# Recognizing an aromatic surface on the Zmynd8 bromodomain

A protein surface that mixes aromatic rings with charged side chains poses two chemical problems at once. A partner has to fit the rings closely enough to displace water, while leaving nearby charges either solvated or suitably paired. The bromodomain of Zmynd8, a MYND-type zinc finger-containing chromatin reader from Drosophila melanogaster, presents such a surface to the 79-residue minibinder examined here.

Target sequence: VSVDLLSQLLSFALDRMKHVRGAHKLRSPLEVFPLTYKKFFVNPVSFESLAQCIRNGAYQSTDEFLSEVKWIQHNALILDAGDAKVEQASKAVVKVCRQEANEI

Starting binder: SEAEAAFDRLSDEADELIDAAIEIFPGLNRDEFRAEVREKFIEDLDNDPDRDELDEEDHGARLRRVTFLLLMKHIKAAQ

Predicted structure:
Amino acid sequence: VSVDLLSQLLSFALDRMKHVRGAHKLRSPLEVFPLTYKKFFVNPVSFESLAQCIRNGAYQSTDEFLSEVKWIQHNALILDAGDAKVEQASKAVVKVCRQEANEI
Amino acid sequence: SEAEAAFDRLSDEADELIDAAIEIFPGLNRDEFRAEVREKFIEDLDNDPDRDELDEEDHGARLRRVTFLLLMKHIKAAQ
Repeated sequence: VSVDLLSQLLSFALDRMKHVRGAHKLRSPLEVFPLTYKKFFVNPVSFESLAQCIRNGAYQSTDEFLSEVKWIQHNALILDAGDAKVEQASKAVVKVCRQEANEI
Repeated sequence: SEAEAAFDRLSDEADELIDAAIEIFPGLNRDEFRAEVREKFIEDLDNDPDRDELDEEDHGARLRRVTFLLLMKHIKAAQ
């Protein structure tokens, strides 16, 4: 699959992910914690940074994209530990990403 | 167990995270904290209904999450 086609398909997947109930609650960790905590947060990945990377052609495979999406879930679970709505939203976002990636 | 094996594969990463935790909160006892992280990691993975679908990246993320949340618990308890 060409990078251009992959980018189009990932853009569609990202749009689906953004429409998950509660997706807006998934915060970036660097808005909250000093950089000394960076080891615990792999990257300050957000829907905005994913969109930027897609536009720049940064992803060579769906696995690369899914890996970054999992870090959105990881970071949200730390930032809002114990919030069932955040937990549900993060799991649903990853599930949508996996479903769309499997169709590519 | 499979959870013990997963933690063992991540031993070097765990040591790095524990070093980072001690740098943030020097009051931690290294050996006790490492044991606490290991026990919690194993317990949480064993109780995860989706554990059969998890890969090594998922285990690494769990390790970071467990270590961080336990660090925060220690910091809060010290206040």

All structures and binding effects described here are computed, so however reasonable they look, they remain predictions without experimental confirmation.

In the starting model, binder helix 3 runs along the target's W71, H74, L77 and I78 and reaches an aromatic cluster formed by F33, Y37, F40 and F41. Binder helix 1 lies against the target's Y37, K39 and F40, while binder D55 and D58 pair with target K70. Each variant is made from the running best, initially the starting design, and compared with it. Replacements always refer to the binder.

## The aromatic cluster and its margin

The first variant combines I24T in helix 1 with F68D in helix 3, and predicted affinity falls. Binder I24 originally rests against target Y37, and F68 sits among all four rings of the cluster and target I78. The variant cannot be placed on the target with confidence, so its contacts are unknown. Burying a carboxylate among nonpolar groups is a likely cost, although the smaller, more polar threonine may contribute.

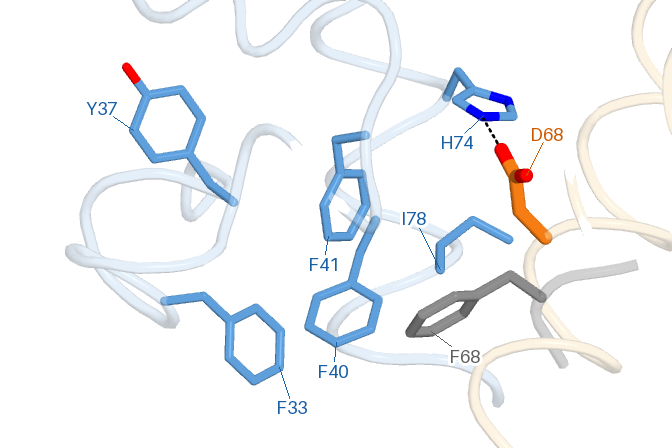
Binder replacement F68D, with the old side chain in gray, the new one in orange, and target F33, Y37, F40, F41, H74 and I78 in blue. The close-ups each come from a single predicted structure, whose polar contacts are dashed; only those that persist from model to model count as bonds in the text.

With A61S and F68R, both in helix 3, the binder is predicted to bind more weakly. The original A61 lies against target W71 and H74, with a backbone hydrogen bond to the latter. No reliable bound arrangement emerges for the variant. Arginine offers a hydrocarbon stem, but its charged tip is probably hard to accommodate where F68 sat. The serine's share cannot be separated.

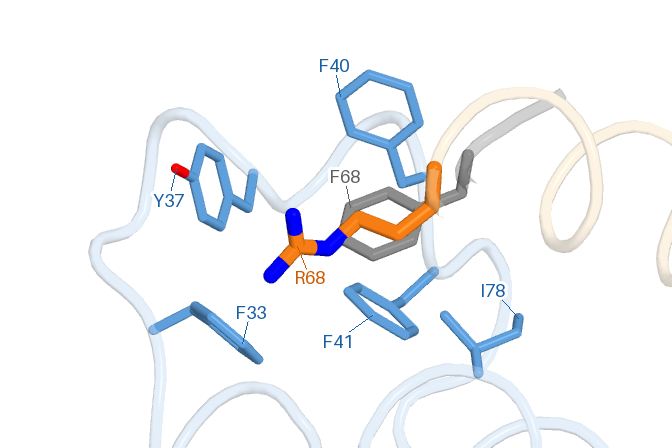
Binder replacement F68R beside target F33, Y37, F40, F41 and I78.

The helix 3 pair R64M and I75V leaves predicted affinity about the same. Binder R64 hydrogen-bonds to the backbone of target K39 and leans on F40 and V42. Methionine gives up the hydrogen bond and lies against target V42 and W71, while binder R65 gains a hydrogen bond to target H74. At position 75, valine loses what was only a glancing contact with target Y37. These gains and losses may roughly cancel.

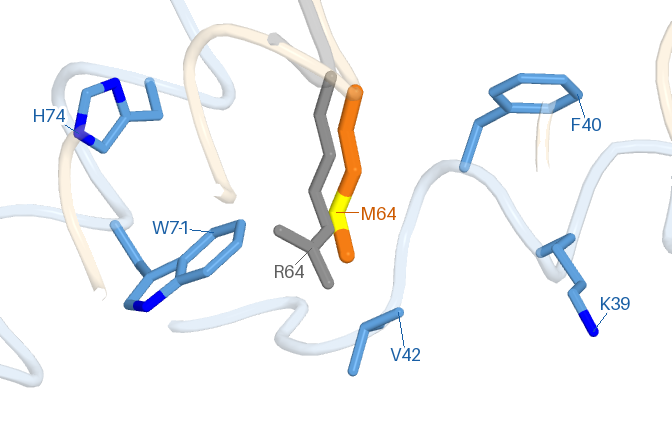
Binder replacement R64M with target K39, F40, V42, W71 and H74.

Combining E57Q, early in helix 3, with F68D is predicted to impair binding. Binder E57 starts out hydrogen-bonded to target S67 and W71. Glutamine could in principle make similar bonds, but the modelled complex is too uncertain to show them. Aspartate at 68 has now accompanied a loss with two different partners, which makes it the stronger suspect without isolating it.

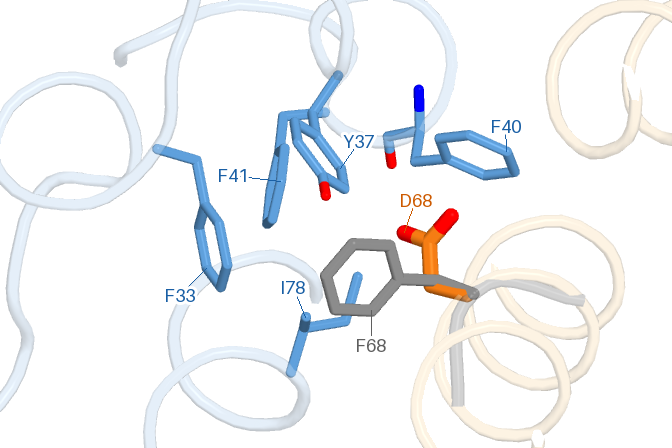
Binder replacement F68D, with the variant laid onto the earlier design's pose, among target F33, Y37, F40, F41 and I78.

## Where helices 1 and 3 meet the target

Predicted affinity is lower for I24K together with the loop replacement D55E. In the running best, I24 touches target Y37 and D55 forms a salt bridge with target K70. The variant has no dependable pose. Lysine brings charge to a nonpolar contact, while glutamate keeps the loop's charge but extends its reach by one carbon, and either could disturb the fit.

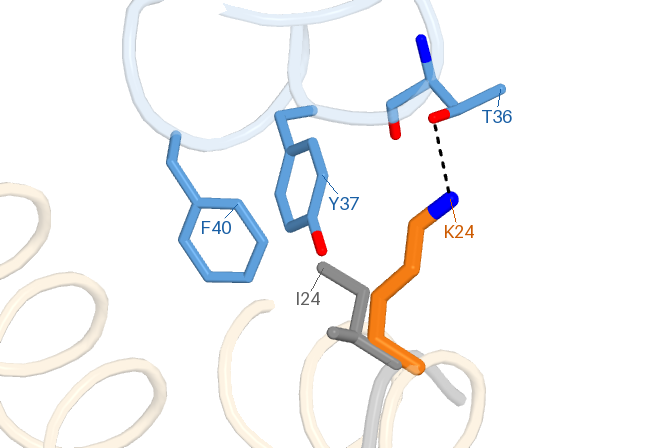
Binder replacement I24K near target T36, Y37 and F40.

A variant carrying L17E in helix 1 and L69A in helix 3 is predicted to bind more weakly. Binder L17 normally covers target K39 and F40, and L69 meets target A81. Where the new side chains would sit is unresolved. Glutamate might seem a natural partner for K39, but any such pairing apparently fails to compensate for the hydrophobic surface of two leucines.

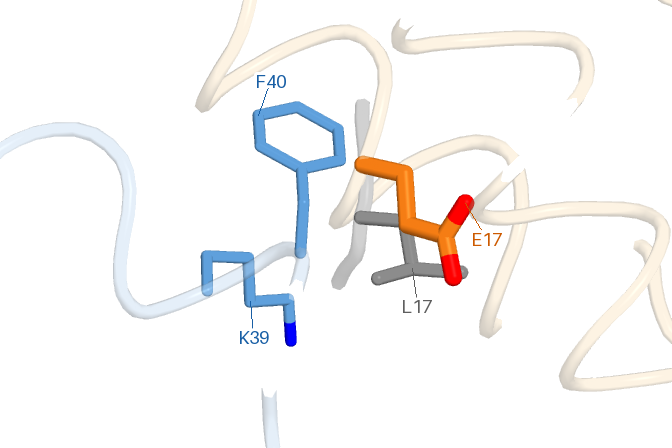
Binder replacement L17E next to target K39 and F40.

F68I and I75L together leave predicted binding essentially unchanged. Isoleucine at 68 reaches the same target residues as phenylalanine, and leucine at 75 only grazes target Y37, as its predecessor does. Binder M72 gains contact with target F33, while a few other contacts lapse, including that of binder L71 with target F40. The cluster seems to accept nonpolar bulk without requiring a ring.

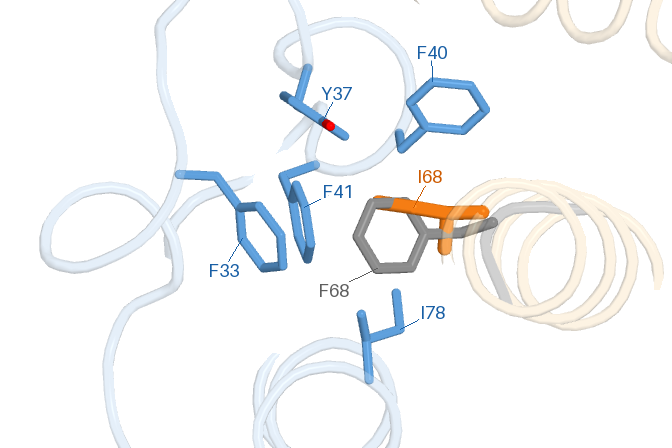
Binder replacement F68I among target F33, Y37, F40, F41 and I78.

When E16K in helix 1 accompanies R65P in helix 3, predicted affinity falls. Binder E16 originally forms a salt bridge with target K39, and R65 stretches over target L77 and I78. The model gives no trustworthy placement afterwards, but both replacements carry a chemical risk. Lysine sets like charges side by side, and proline lacks the amide hydrogen that sustains a helix.

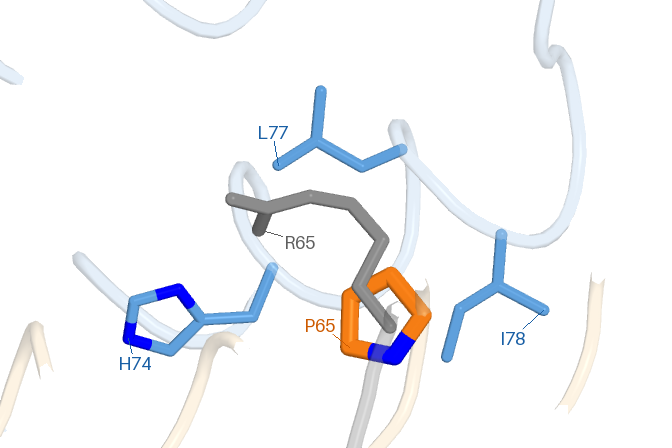
Binder replacement R65P with target H74, L77 and I78.

Two methionines, L17M and F68M, make no appreciable difference to predicted affinity. Each keeps the target neighbours of the residue it replaces, although the salt bridge from binder E16 to target K39 disappears. A flexible, nonpolar chain can presumably mould itself to either site. The starting design remains the running best.

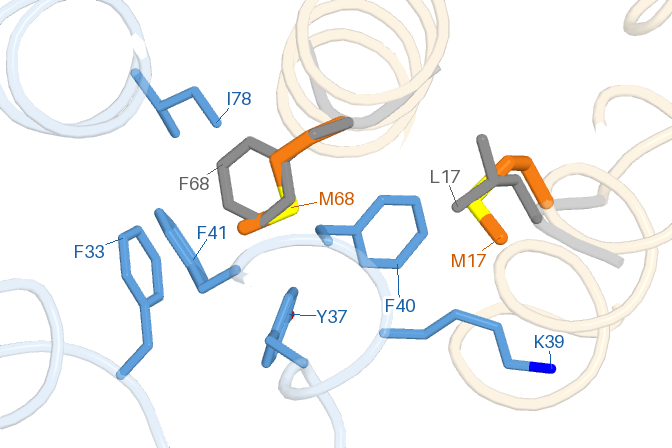
Binder replacements F68M and L17M with target F33, Y37, K39, F40, F41 and I78.

## The K70, W71 and H74 face

F25D in a loop and A61F in helix 3 come next, and predicted affinity rises sharply. Position 25 makes no lasting target contact before or after. At 61, phenylalanine spreads across target K70, W71 and H74, whereas alanine reaches only the last two; the backbone hydrogen bond to H74 is no longer seen. Binder E57 shifts from target W71 toward K70, and binder D48 gains a salt bridge with target K91.

A broad ring suits a surface made of aromatic side chains and a lysine's hydrocarbon stem, so better coverage is a plausible explanation, though an indirect effect of F25D cannot be excluded. Both replacements are carried forward in the new running best.

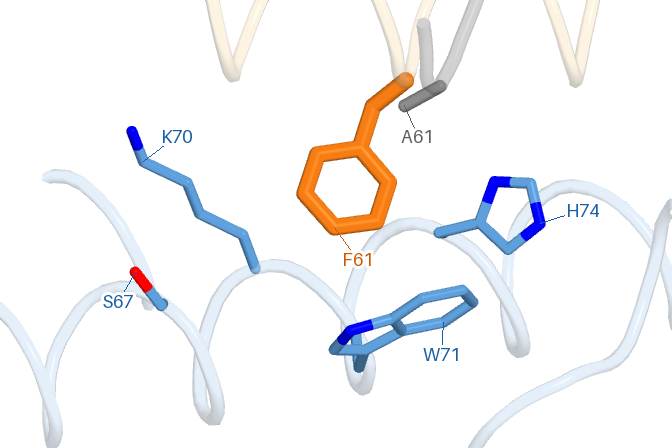
Binder replacement A61F beside target S67, K70, W71 and H74.

On this background, I24K with D58T in helix 3 is predicted to bind far more weakly. The lysine retains contact with target T36 and Y37 and even adds hydrogen bonds to T36. Binder D58, however, pairs with both target K70 and R98 in the running best, and threonine holds on to neither. The salt bridge between binder D48 and target K91 also goes. Lost charge pairing may outweigh the new hydrogen bonds, but I24K has now appeared in two weaker variants and may carry its own cost.

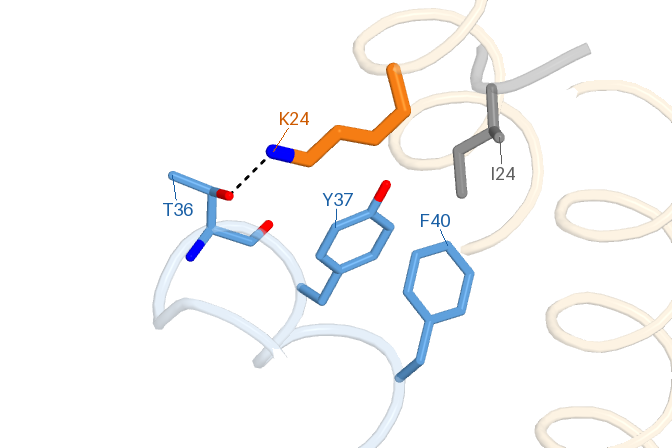
Binder replacement I24K with target T36, Y37 and F40.

## Around F41 and along helix 3

The adjacent replacements T67V and F68I are predicted to improve binding. Valine exchanges threonine's hydroxyl for a methyl group, and its contact moves from target F40 to F41. Isoleucine touches only target F41 and I78, a narrower footprint than that of phenylalanine. Around them, binder R64 gains a hydrogen bond to the backbone of target F40, L69 reaches target I78, and M72 meets target F33, while helix 1 lets go of target K39.

The benefit may come from this wider resettling. Since F68I was part of a neutral variant earlier, its effect may depend on context, and neither replacement can be credited alone. Both join the running best.

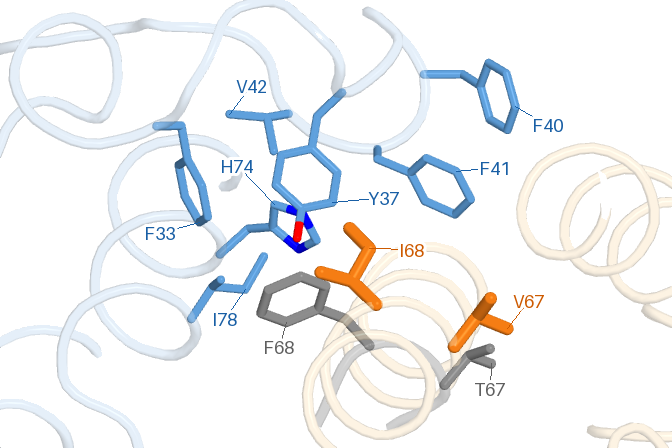
Binder replacements F68I and T67V with target F33, Y37, F40, F41, V42, H74 and I78.

Predicted affinity holds roughly steady with the loop replacement E53D and V67D. Position 53 trades a marginal contact with target K95 for an equally marginal one with R98. Aspartate at 67 merely brushes target F41, against which valine rests. This position apparently tolerates a charge better than its neighbour 68, perhaps because the carboxylate can stay in water. Neither replacement is kept.

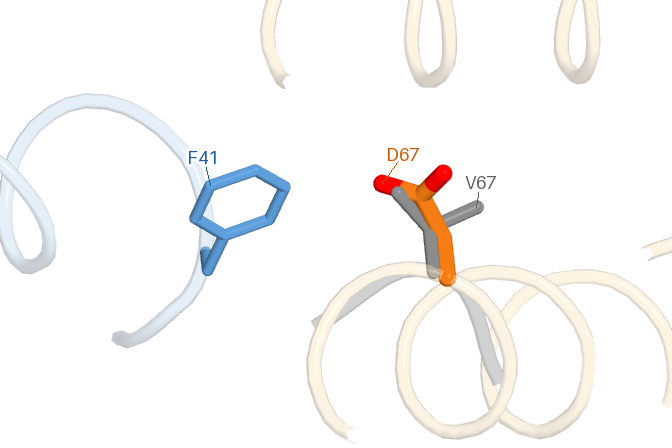
Binder replacement V67D beside target F41.

For E57R with V67Y, predicted affinity is much lower. Binder E57 hydrogen-bonds to target S67 and forms a salt bridge with K70. Arginine keeps a bond to S67 and finds a new salt bridge with target D63, but it also puts positive charge close to K70. Tyrosine at 67 makes no persistent target contact, and the links from binder D58 to target R98 and from binder R64 to the target F40 backbone are lost. Repulsion and a poorly accommodated ring could both contribute.

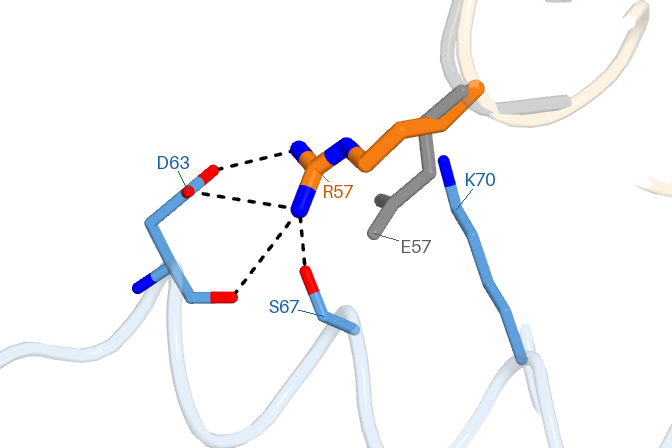
Binder replacement E57R with target D63, S67 and K70.

F61G paired with V67T is predicted to impair binding severely. Glycine offers only a backbone hydrogen bond to target H74 where phenylalanine covers K70, W71 and H74. Threonine still touches target F41, although binder R64 loses its hydrogen bond to the target F40 backbone. Given that position 67 appears to tolerate even aspartate, removal of the ring is the likelier cause, possibly compounded by glycine's low helix propensity.

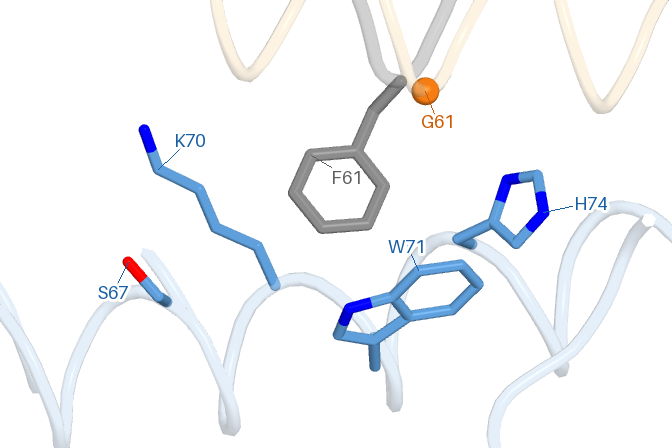
Binder replacement F61G near target S67, K70, W71 and H74.

A20V in helix 1 and I75L in helix 3 give about the same predicted affinity as the running best, which stays in place. Valine meets target F40 and F41 just as alanine does, so its extra bulk finds no new partner. Leucine at 75 loses a faint contact with target Y37, consistent with a peripheral position.

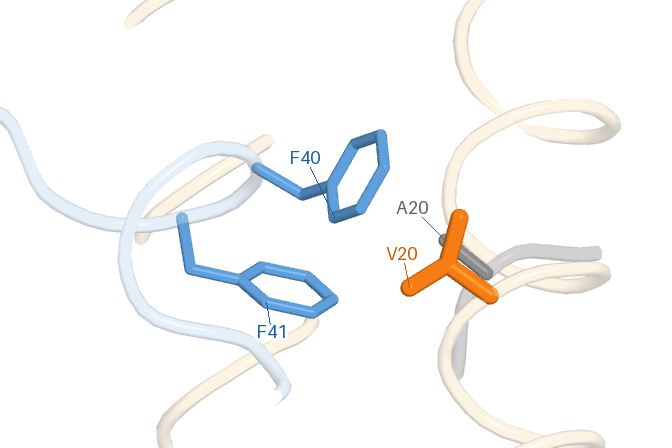
Binder replacement A20V against target F40 and F41.

## The interface as a whole

The best design overall carries F25D, A61F, T67V and F68I. It is predicted to bind far more tightly than the starting design, and its interface is modelled with confidence.

Final binder: SEAEAAFDRLSDEADELIDAAIEIDPGLNRDEFRAEVREKFIEDLDNDPDRDELDEEDHGFRLRRVVILLLMKHIKAAQ

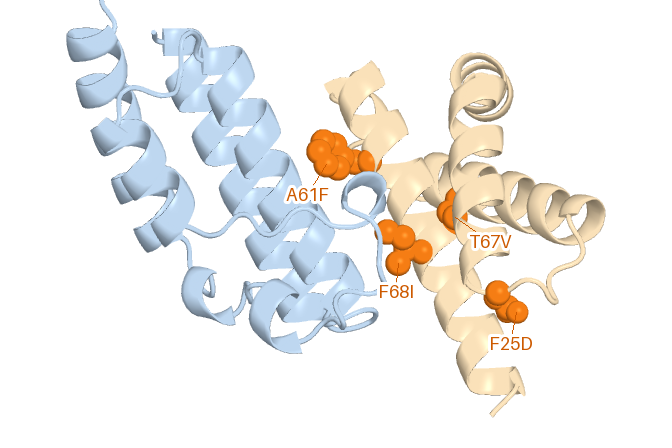
The whole final complex, with the target in pale blue, the binder in pale orange, and side chains that differ from the start as orange spheres.

The predictions favor a binder whose helix 3 presents a nonpolar face, with a large aromatic side chain at 61 over target K70, W71 and H74, and a hydrophobic one at 68 against target F41 and I78. Phenylalanine, methionine and isoleucine all appear acceptable at 68, with isoleucine beside V67 in the best combination. Binder L17, A20, I24, L69 and M72 extend this nonpolar surface, R65 lies along target H74, L77 and I78, and R64 supplies a hydrogen bond to the target's backbone. Position 75 seems to matter little among the aliphatic residues tried.

Beside this face, the models favor acidic side chains: binder D55, E57 and D58 around target K70, D58 also reaching R98, and binder D48 and D50 at target K91. Because the replacements come in pairs, the cautions are inferences. The predictions argue against charge at binder positions 17, 24 and 68, proline at 65, removal of the ring at 61, and loss or reversal of the negative charge at 57 and 58.